Engineer: The target is a DUF2093 domain-containing protein from Alphaproteobacteria: MLMSSSEKAAKLYYGASSFRVLRPGQHVICAVSAEVIPLEELRYWSAEHQEAYASAEIATRRLLGEG

The starting minibinder is: SNPNLKKISRDSLLKLFKAADKNSKETGIKLGNLLMGIDFKNATKEDLERLIKEAEEEVGKEDPEAFKAFKEALEEVINS

Co-folded model of the target and the binder:
């Protein structure tokens, strides 16, 4: 029933204020924590790094260069 | 210390993201992405003042309370 989160992930292109769907899917994966982020709940990403983040705390750490 | 801006702490930056998230998801995304576009290692006061103007343009009419909170948080960084 359940599949690997990465197998159903959408592929997005991240812009400064919005993202564009490159491949349809229901979610993306946080680049830092590997948490599943439904597209309707996605709030944090980096256009520079083309990464999604699960939380403000994770985004903050990434912006400060913490991995 | 940096004569233009202090090195931004994790707590200060998290406060900025929290200010971005106070209201609607759409407002939070816009403000959060403005923050993600800043190179805080090299940012000047002028860069952050410009960010305040961009935030006003993006959300100032639609969500003035979110903009106000965001501006206040940025001003704390600028004036610290």
């Amino acid at each position: 029933m359940l599949m690997s989160s990465s197998e159903k992930a959408a592929k997005l292109y991240y812009g400064a204020s919005s993202f564009r769907v490159l491949r349809p899917g229901q979610h993306v994966i946080c680049a830092v924590s590997a948490e599943v982020i439904p597209l309707e709940e996605l709030r944090y990403w980096s256009a520079e790094h083309q990464e999604a983040y699960a939380s403000a705390e994770i985004a903050t750490r990434r912006l400060l260069g913490e991995g | 210390s940096n004569p233009n801006l202090k090195k931004i702490s994790r707590d200060s930056l998290l406060k900025l993201f929290k200010a971005a998230d106070k209201n609607s998801k759409e407002t939070g995304i816009k403000l959060g992405n403005l923050l993600m576009g800043i190179d805080f290692k090299n940012a000047t006061k002028e860069d952050l003042e410009r960010l305040i103007k961009e935030a006003e343009e993006e959300v100032g009419k639609e969500d003035p309370e979110a903009f106000k909170a965001f501006k206040e948080a940025l001003e704390e960084v600028i004036n610290s």

Analyst: All structures and binding effects here are predicted, not measured, and could be mistaken.

Engineer: Should the binder's F40W mutant be considered a downgrade from the start?

Analyst: No, it is a predicted upgrade and becomes the best design so far. The start has no reliable placement on the target, whereas the mutant rests loop residue W40 against target L63. The larger ring plausibly covers that leucine better.

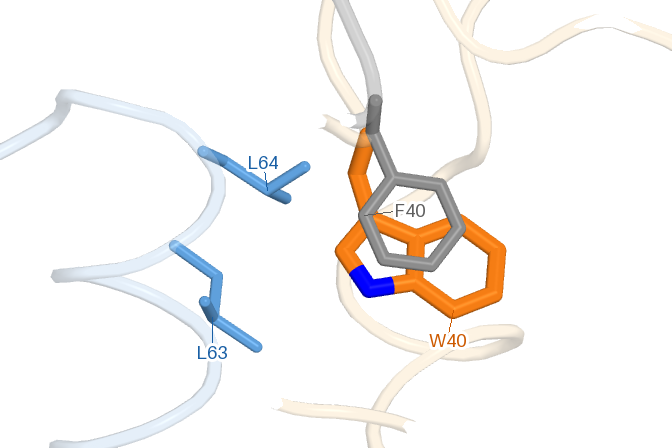
F40W near target L63 and L64, with the old side chain gray, the new one orange and target residues blue. Each close-up shows one of several predicted models, with close polar atoms joined by dashes; a bond that most other predictions lack is treated as absent in the text.

Engineer: If built, would L13V/G28W/N33A/K41Y beat that design?

Analyst: Probably not; it is predicted to fall far short, with no dependable binding mode. Beforehand, binder L13 in helix 1 meets target T60, L63 and L64, and binder N33 in helix 2 hydrogen-bonds to target W45. Shortening them may cost those contacts, and tryptophan may crowd target R43, but the effects cannot be separated.

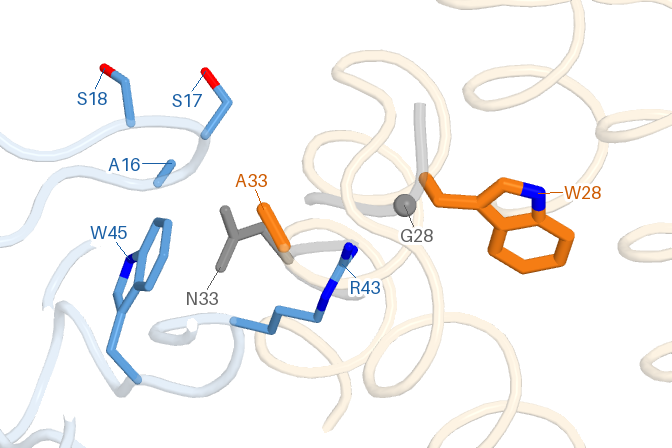
N33A and G28W, overlaid on the earlier pose, with target A16, S17, S18, R43 and W45.

Engineer: Is K25R a gain-of-affinity mutation?

Analyst: No, predicted affinity is about unchanged, so lysine stays. From helix 2, it hydrogen-bonds to the backbone of target E40. Arginine's broader head also reaches the backbone of target L39 and L42, without evident benefit.

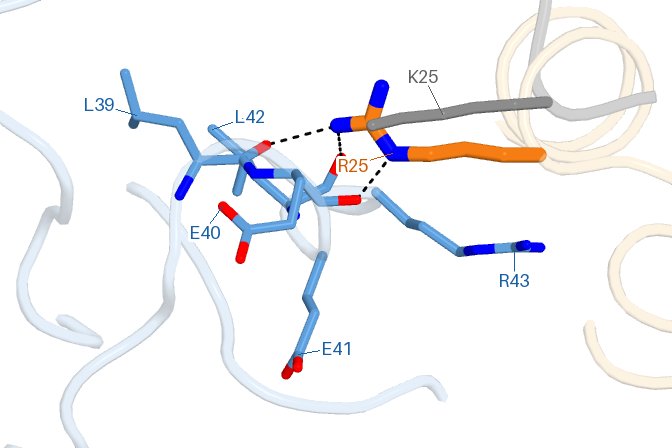
K25R with target L39 through R43.

Engineer: Is M36A a downgrade?

Analyst: No, it is modelled as a lateral move and is not kept. Methionine in helix 2 lies against target S46, Y53 and L63. Alanine retains only L63, which binder L13 and W40 stop touching. The contacts do not explain why this costs so little.

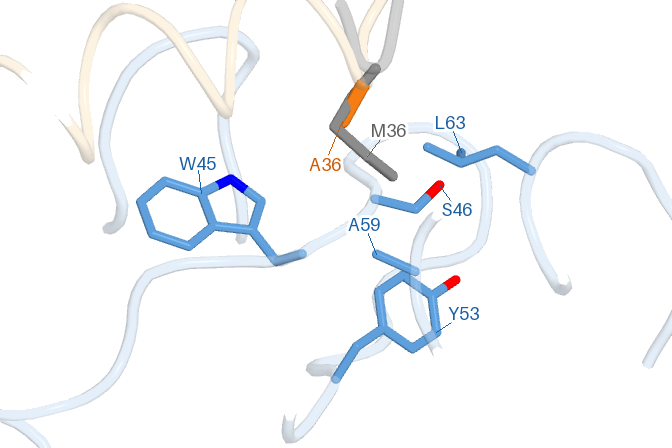
M36A with target W45, S46, Y53, A59 and L63.

Engineer: Would S9H/F17Y/D21L/W40I outbind the best design so far?

Analyst: Probably not; it is expected to do far worse and cannot be placed reliably. In helix 1, binder F17 nestles against target Y44, A56 and L63, while binder D21 makes a salt bridge with target R43 and a hydrogen bond to Y44. Leucine can form neither bond, and tyrosine's hydroxyl may suit that greasy patch poorly, though no mutation is isolated.

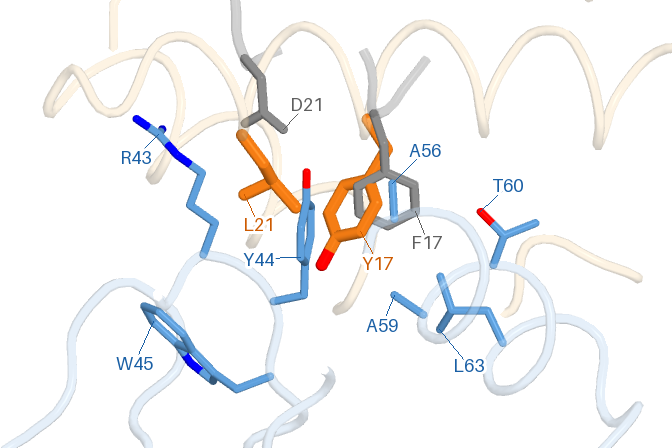
F17Y and D21L, overlaid on the earlier pose, with target residues including R43, Y44, A56 and L63.

Engineer: Does L13H raise affinity?

Analyst: No, it reduces predicted affinity, so leucine stays. Leucine fits against T60, L63 and L64 on a target helix, whereas histidine leaves the docking uncertain. A polar ring probably matches this largely nonpolar surface less well.

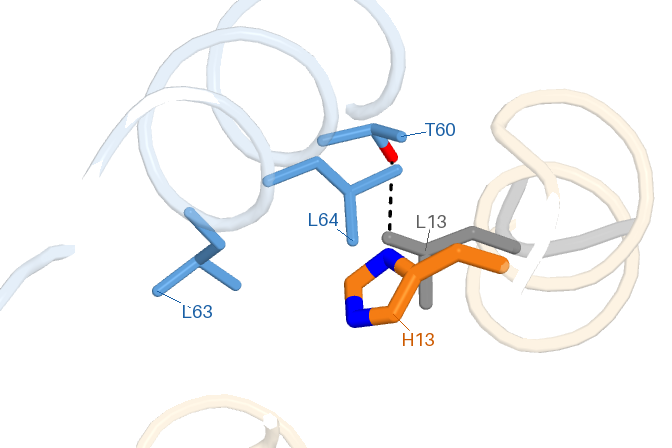
L13H with target T60, L63 and L64.

Engineer: Should L13A/F17V/D21A/M36V count as a step down?

Analyst: Yes, a large predicted one, with no trustworthy arrangement remaining. It shrinks the binder's hydrophobic side chains around target L63 and removes the charge that pairs with target R43. Those losses may add up, but their shares are unknown.

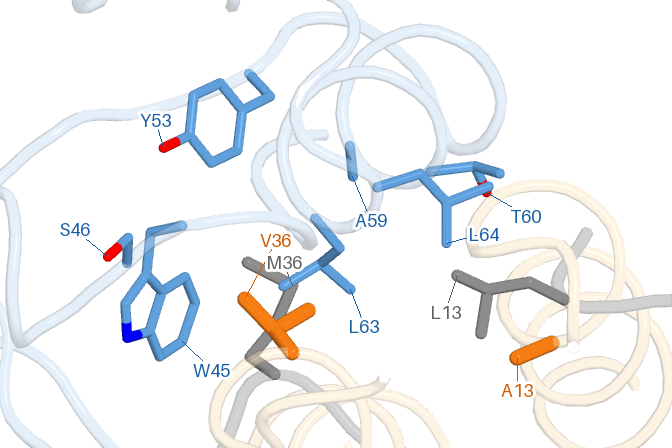
M36V and L13A, overlaid on the earlier pose, with target residues including S46, Y53, T60, L63 and L64.

Engineer: Would M36I beat the best design so far?

Analyst: Most likely, yes, by the predictions, and it is carried forward. Isoleucine keeps target S46 and L63 and trades Y53 for Y44 and W45 on the target's strand. Binder F17 also gains target A59. Since alanine roughly matches methionine here, the benefit seems to come from isoleucine's particular fit more than from bulk.

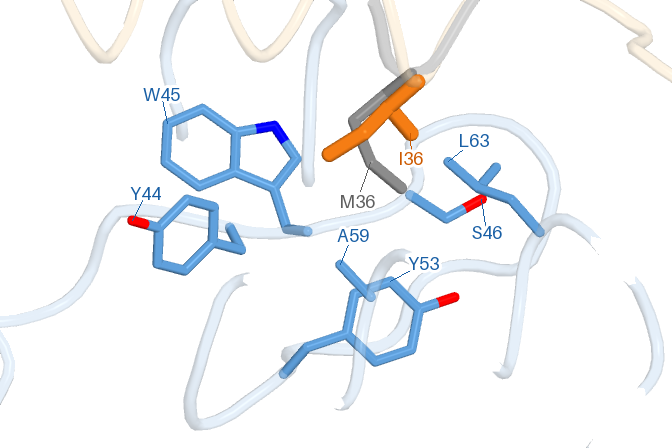
M36I with target Y44, W45, S46, Y53, A59 and L63.

Engineer: Does adding G32S bring a gain in affinity?

Analyst: Yes, computed affinity improves, and serine is kept. Glycine in helix 2 has no lasting contact, while serine leans on target Y44. Filling a small gap may outweigh losing the hydrogen bond from binder N33 to target W45.

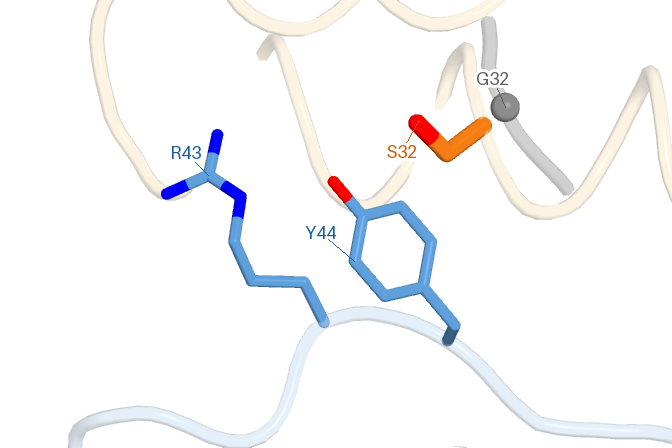
G32S with target R43 and Y44.

Engineer: Is L14D a downgrade?

Analyst: No, it is predicted to be about level, and leucine remains. Leucine in helix 1 touches target A56 and E57, whereas aspartate only grazes T60. Target A59 passes from binder F17 to I36, and binder R10 loses target T60. Tolerating a charge suggests that position 14 lies at the interface's rim.

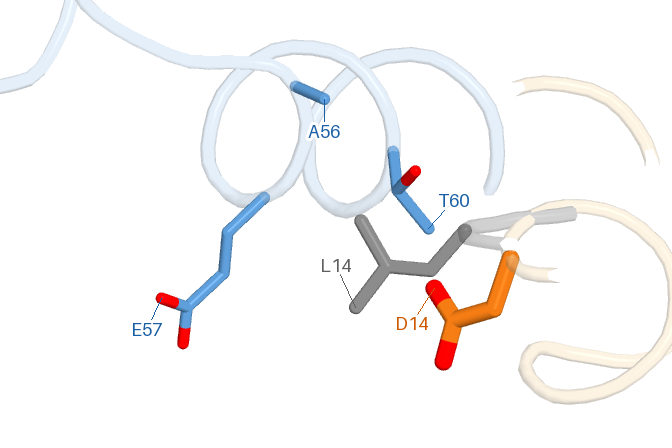
L14D with target A56, E57 and T60.

Engineer: If built, would L14A/F17H/K25H/I38V bind better?

Analyst: Probably not; the prediction is far worse, with no clear docking. The mutant replaces the phenyl ring lying against target Y44, A56, A59 and L63, and the lysine reaching target E40's backbone. Histidine may be too polar for the first role and too short for the second, though the other mutations could contribute.

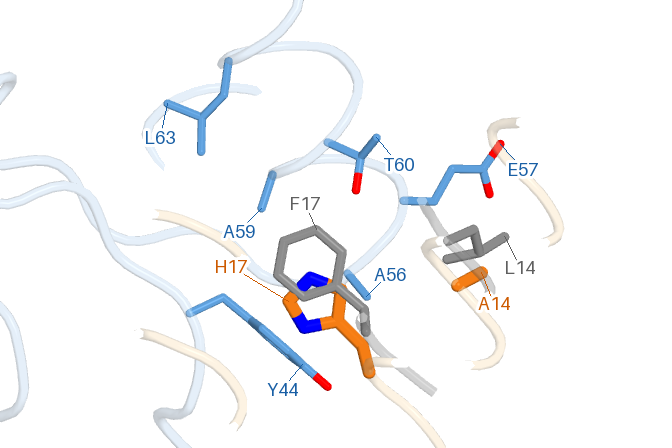
F17H and L14A with target Y44, A56, E57, A59, T60 and L63.

Engineer: Is K41M a gain-of-affinity mutation?

Analyst: No, modelled affinity holds about steady, so it is set aside. The loop lysine has no stable partner. Methionine reaches target L64, and binder G37 gains a backbone hydrogen bond with target A16. However, binder L13, F17 and I29 lose target L63, A59 and W45 respectively, perhaps cancelling the gains.

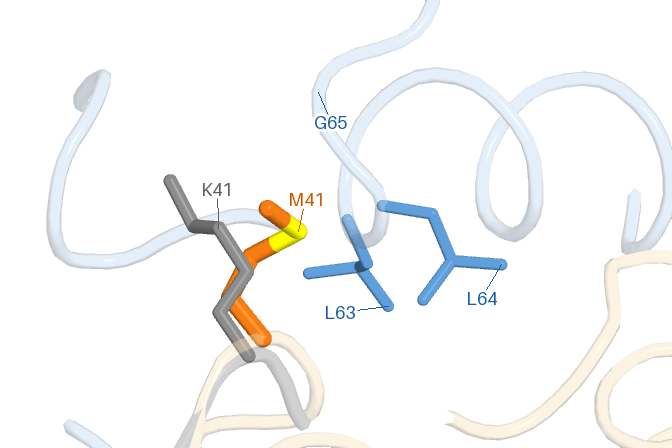
K41M, with the old binder overlaid on the new pose, near target L63, L64 and G65.

Engineer: Should N23G/S24P/K25R/T27I be considered a downgrade?

Analyst: No, it is a predicted upgrade and becomes the best design so far. Binder R25 adds a hydrogen bond to target L42's backbone, despite approaching the positive target R43. The other new residues make no persistent contact. K25R alone is neutral in the earlier design, so glycine and proline may help by reshaping the loop into helix 2, but the credit belongs to the set.

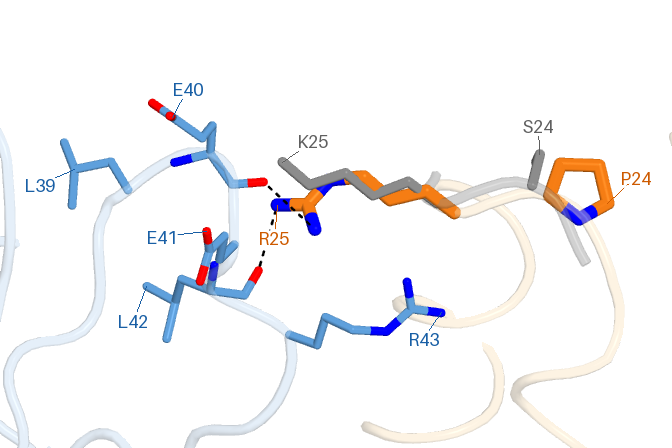
K25R and S24P with target L39 through R43.

Engineer: Would L14T/F17E/I29Y/L35Y beat that design?

Analyst: Probably not; it is computed to fall far behind, and its placement is unresolved. Glutamate brings a charge to binder F17's hydrophobic site, which is likely costly. Tyrosine may also be too bulky where binder I29, in helix 2, meets target R43 and W45. Neither effect is isolated.

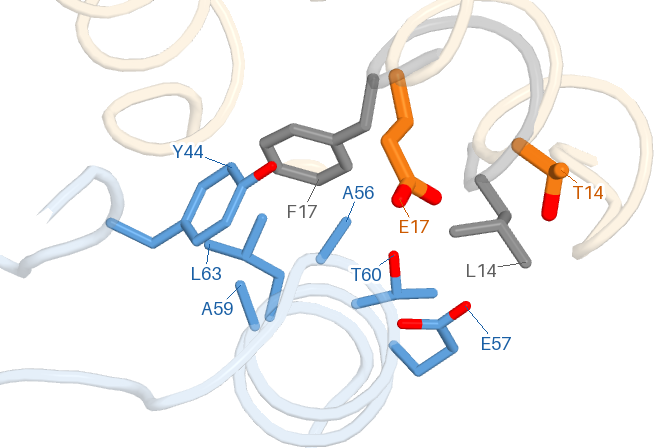
F17E and L14T, overlaid on the earlier pose, with target Y44, A56, E57, A59, T60 and L63.

Engineer: Does S80Q improve affinity?

Analyst: No, expected affinity is essentially the same, so it is not adopted here. Neither residue engages the target from the binder's C-terminus.

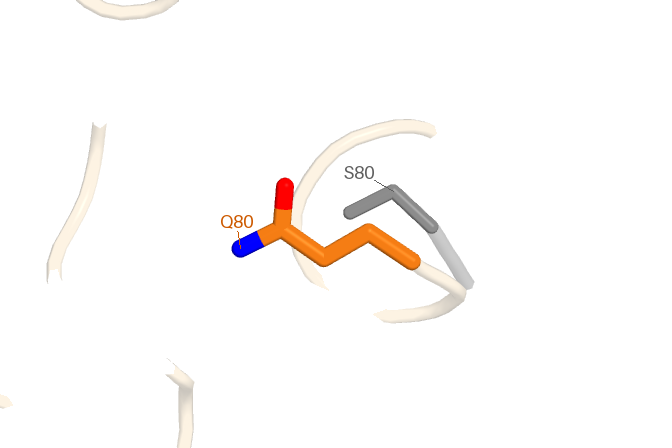
S80Q, with no target residue close enough to draw.

Engineer: Is R10K a step backward?

Analyst: No, the predicted move is sideways, and arginine stays. From helix 1, arginine contacts target T60 and R61, and lysine T60 and L64. Binder L14 gains target T60 while binder F17 loses target A59. Either long, positive side chain appears adequate.

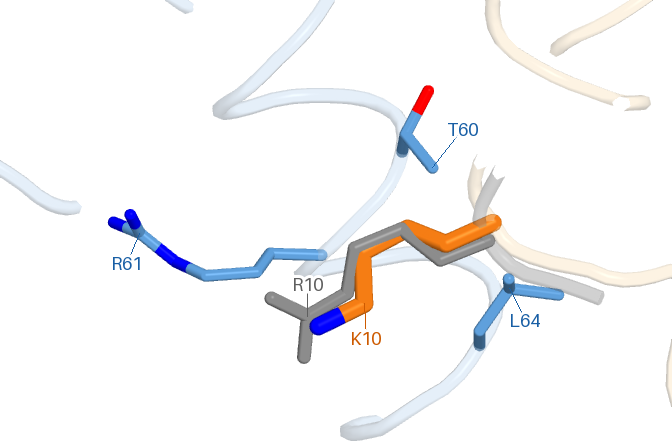
R10K with target T60, R61 and L64.

Engineer: Would K6V/K22A/E49L/S80Q outbind the best design so far?

Analyst: Most likely, yes; it is predicted to improve and is kept. Position 49 is in helix 3 and the others are in loops, all without sustained target contact before or after. Binder R10 now sits near the like charge of target R61, so the contacts do not explain the gain.

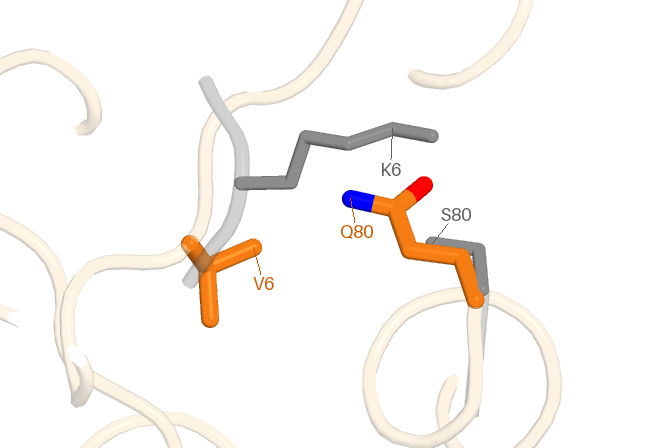
K6V and S80Q, with no target residue close enough to draw.

Engineer: Which design is best overall?

Analyst: That last mutant, which has a confidently modelled interface and is predicted to bind far better than the start: SNPNLVKISRDSLLKLFKAADAGPREIGIKLSNLLIGIDWKNATKEDLLRLIKEAEEEVGKEDPEAFKAFKEALEEVINQ

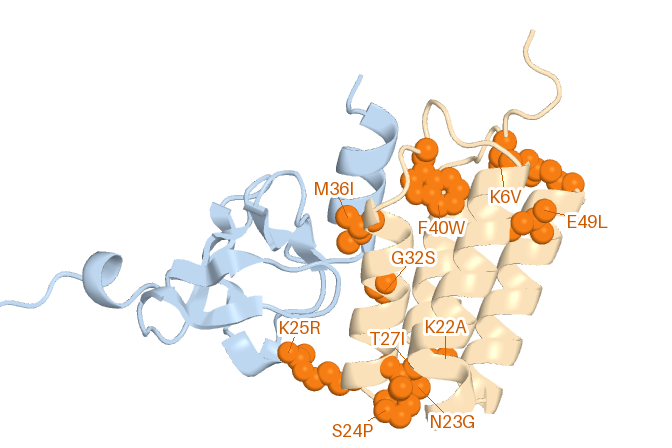
The final complex, with the target pale blue, the binder pale orange and side chains differing from the start as orange spheres.

Engineer: What does this target want from a binder?

Analyst: The predictions favor a hydrophobic cluster around target L63, built from binder L13, F17, I36 and W40. Along the target's R43 to S46 stretch, they favor branched I36 and small S32, accompanied by binder I29 and the hydrogen-bonding N33. On the polar side, the binder's acidic D21 pairs with target R43 and Y44, while a long donor at binder position 25 reaches the backbone around target E40.

Binder positions 10, 14 and 41 tolerate the single mutations tried, and extra contacts alone do not assure a gain. The predictions argue against histidine at 13 and against disturbing several interface residues together. Every mutant replacing binder F17 fares far worse, although always alongside other mutations, so keeping that nonpolar ring is the cautious choice.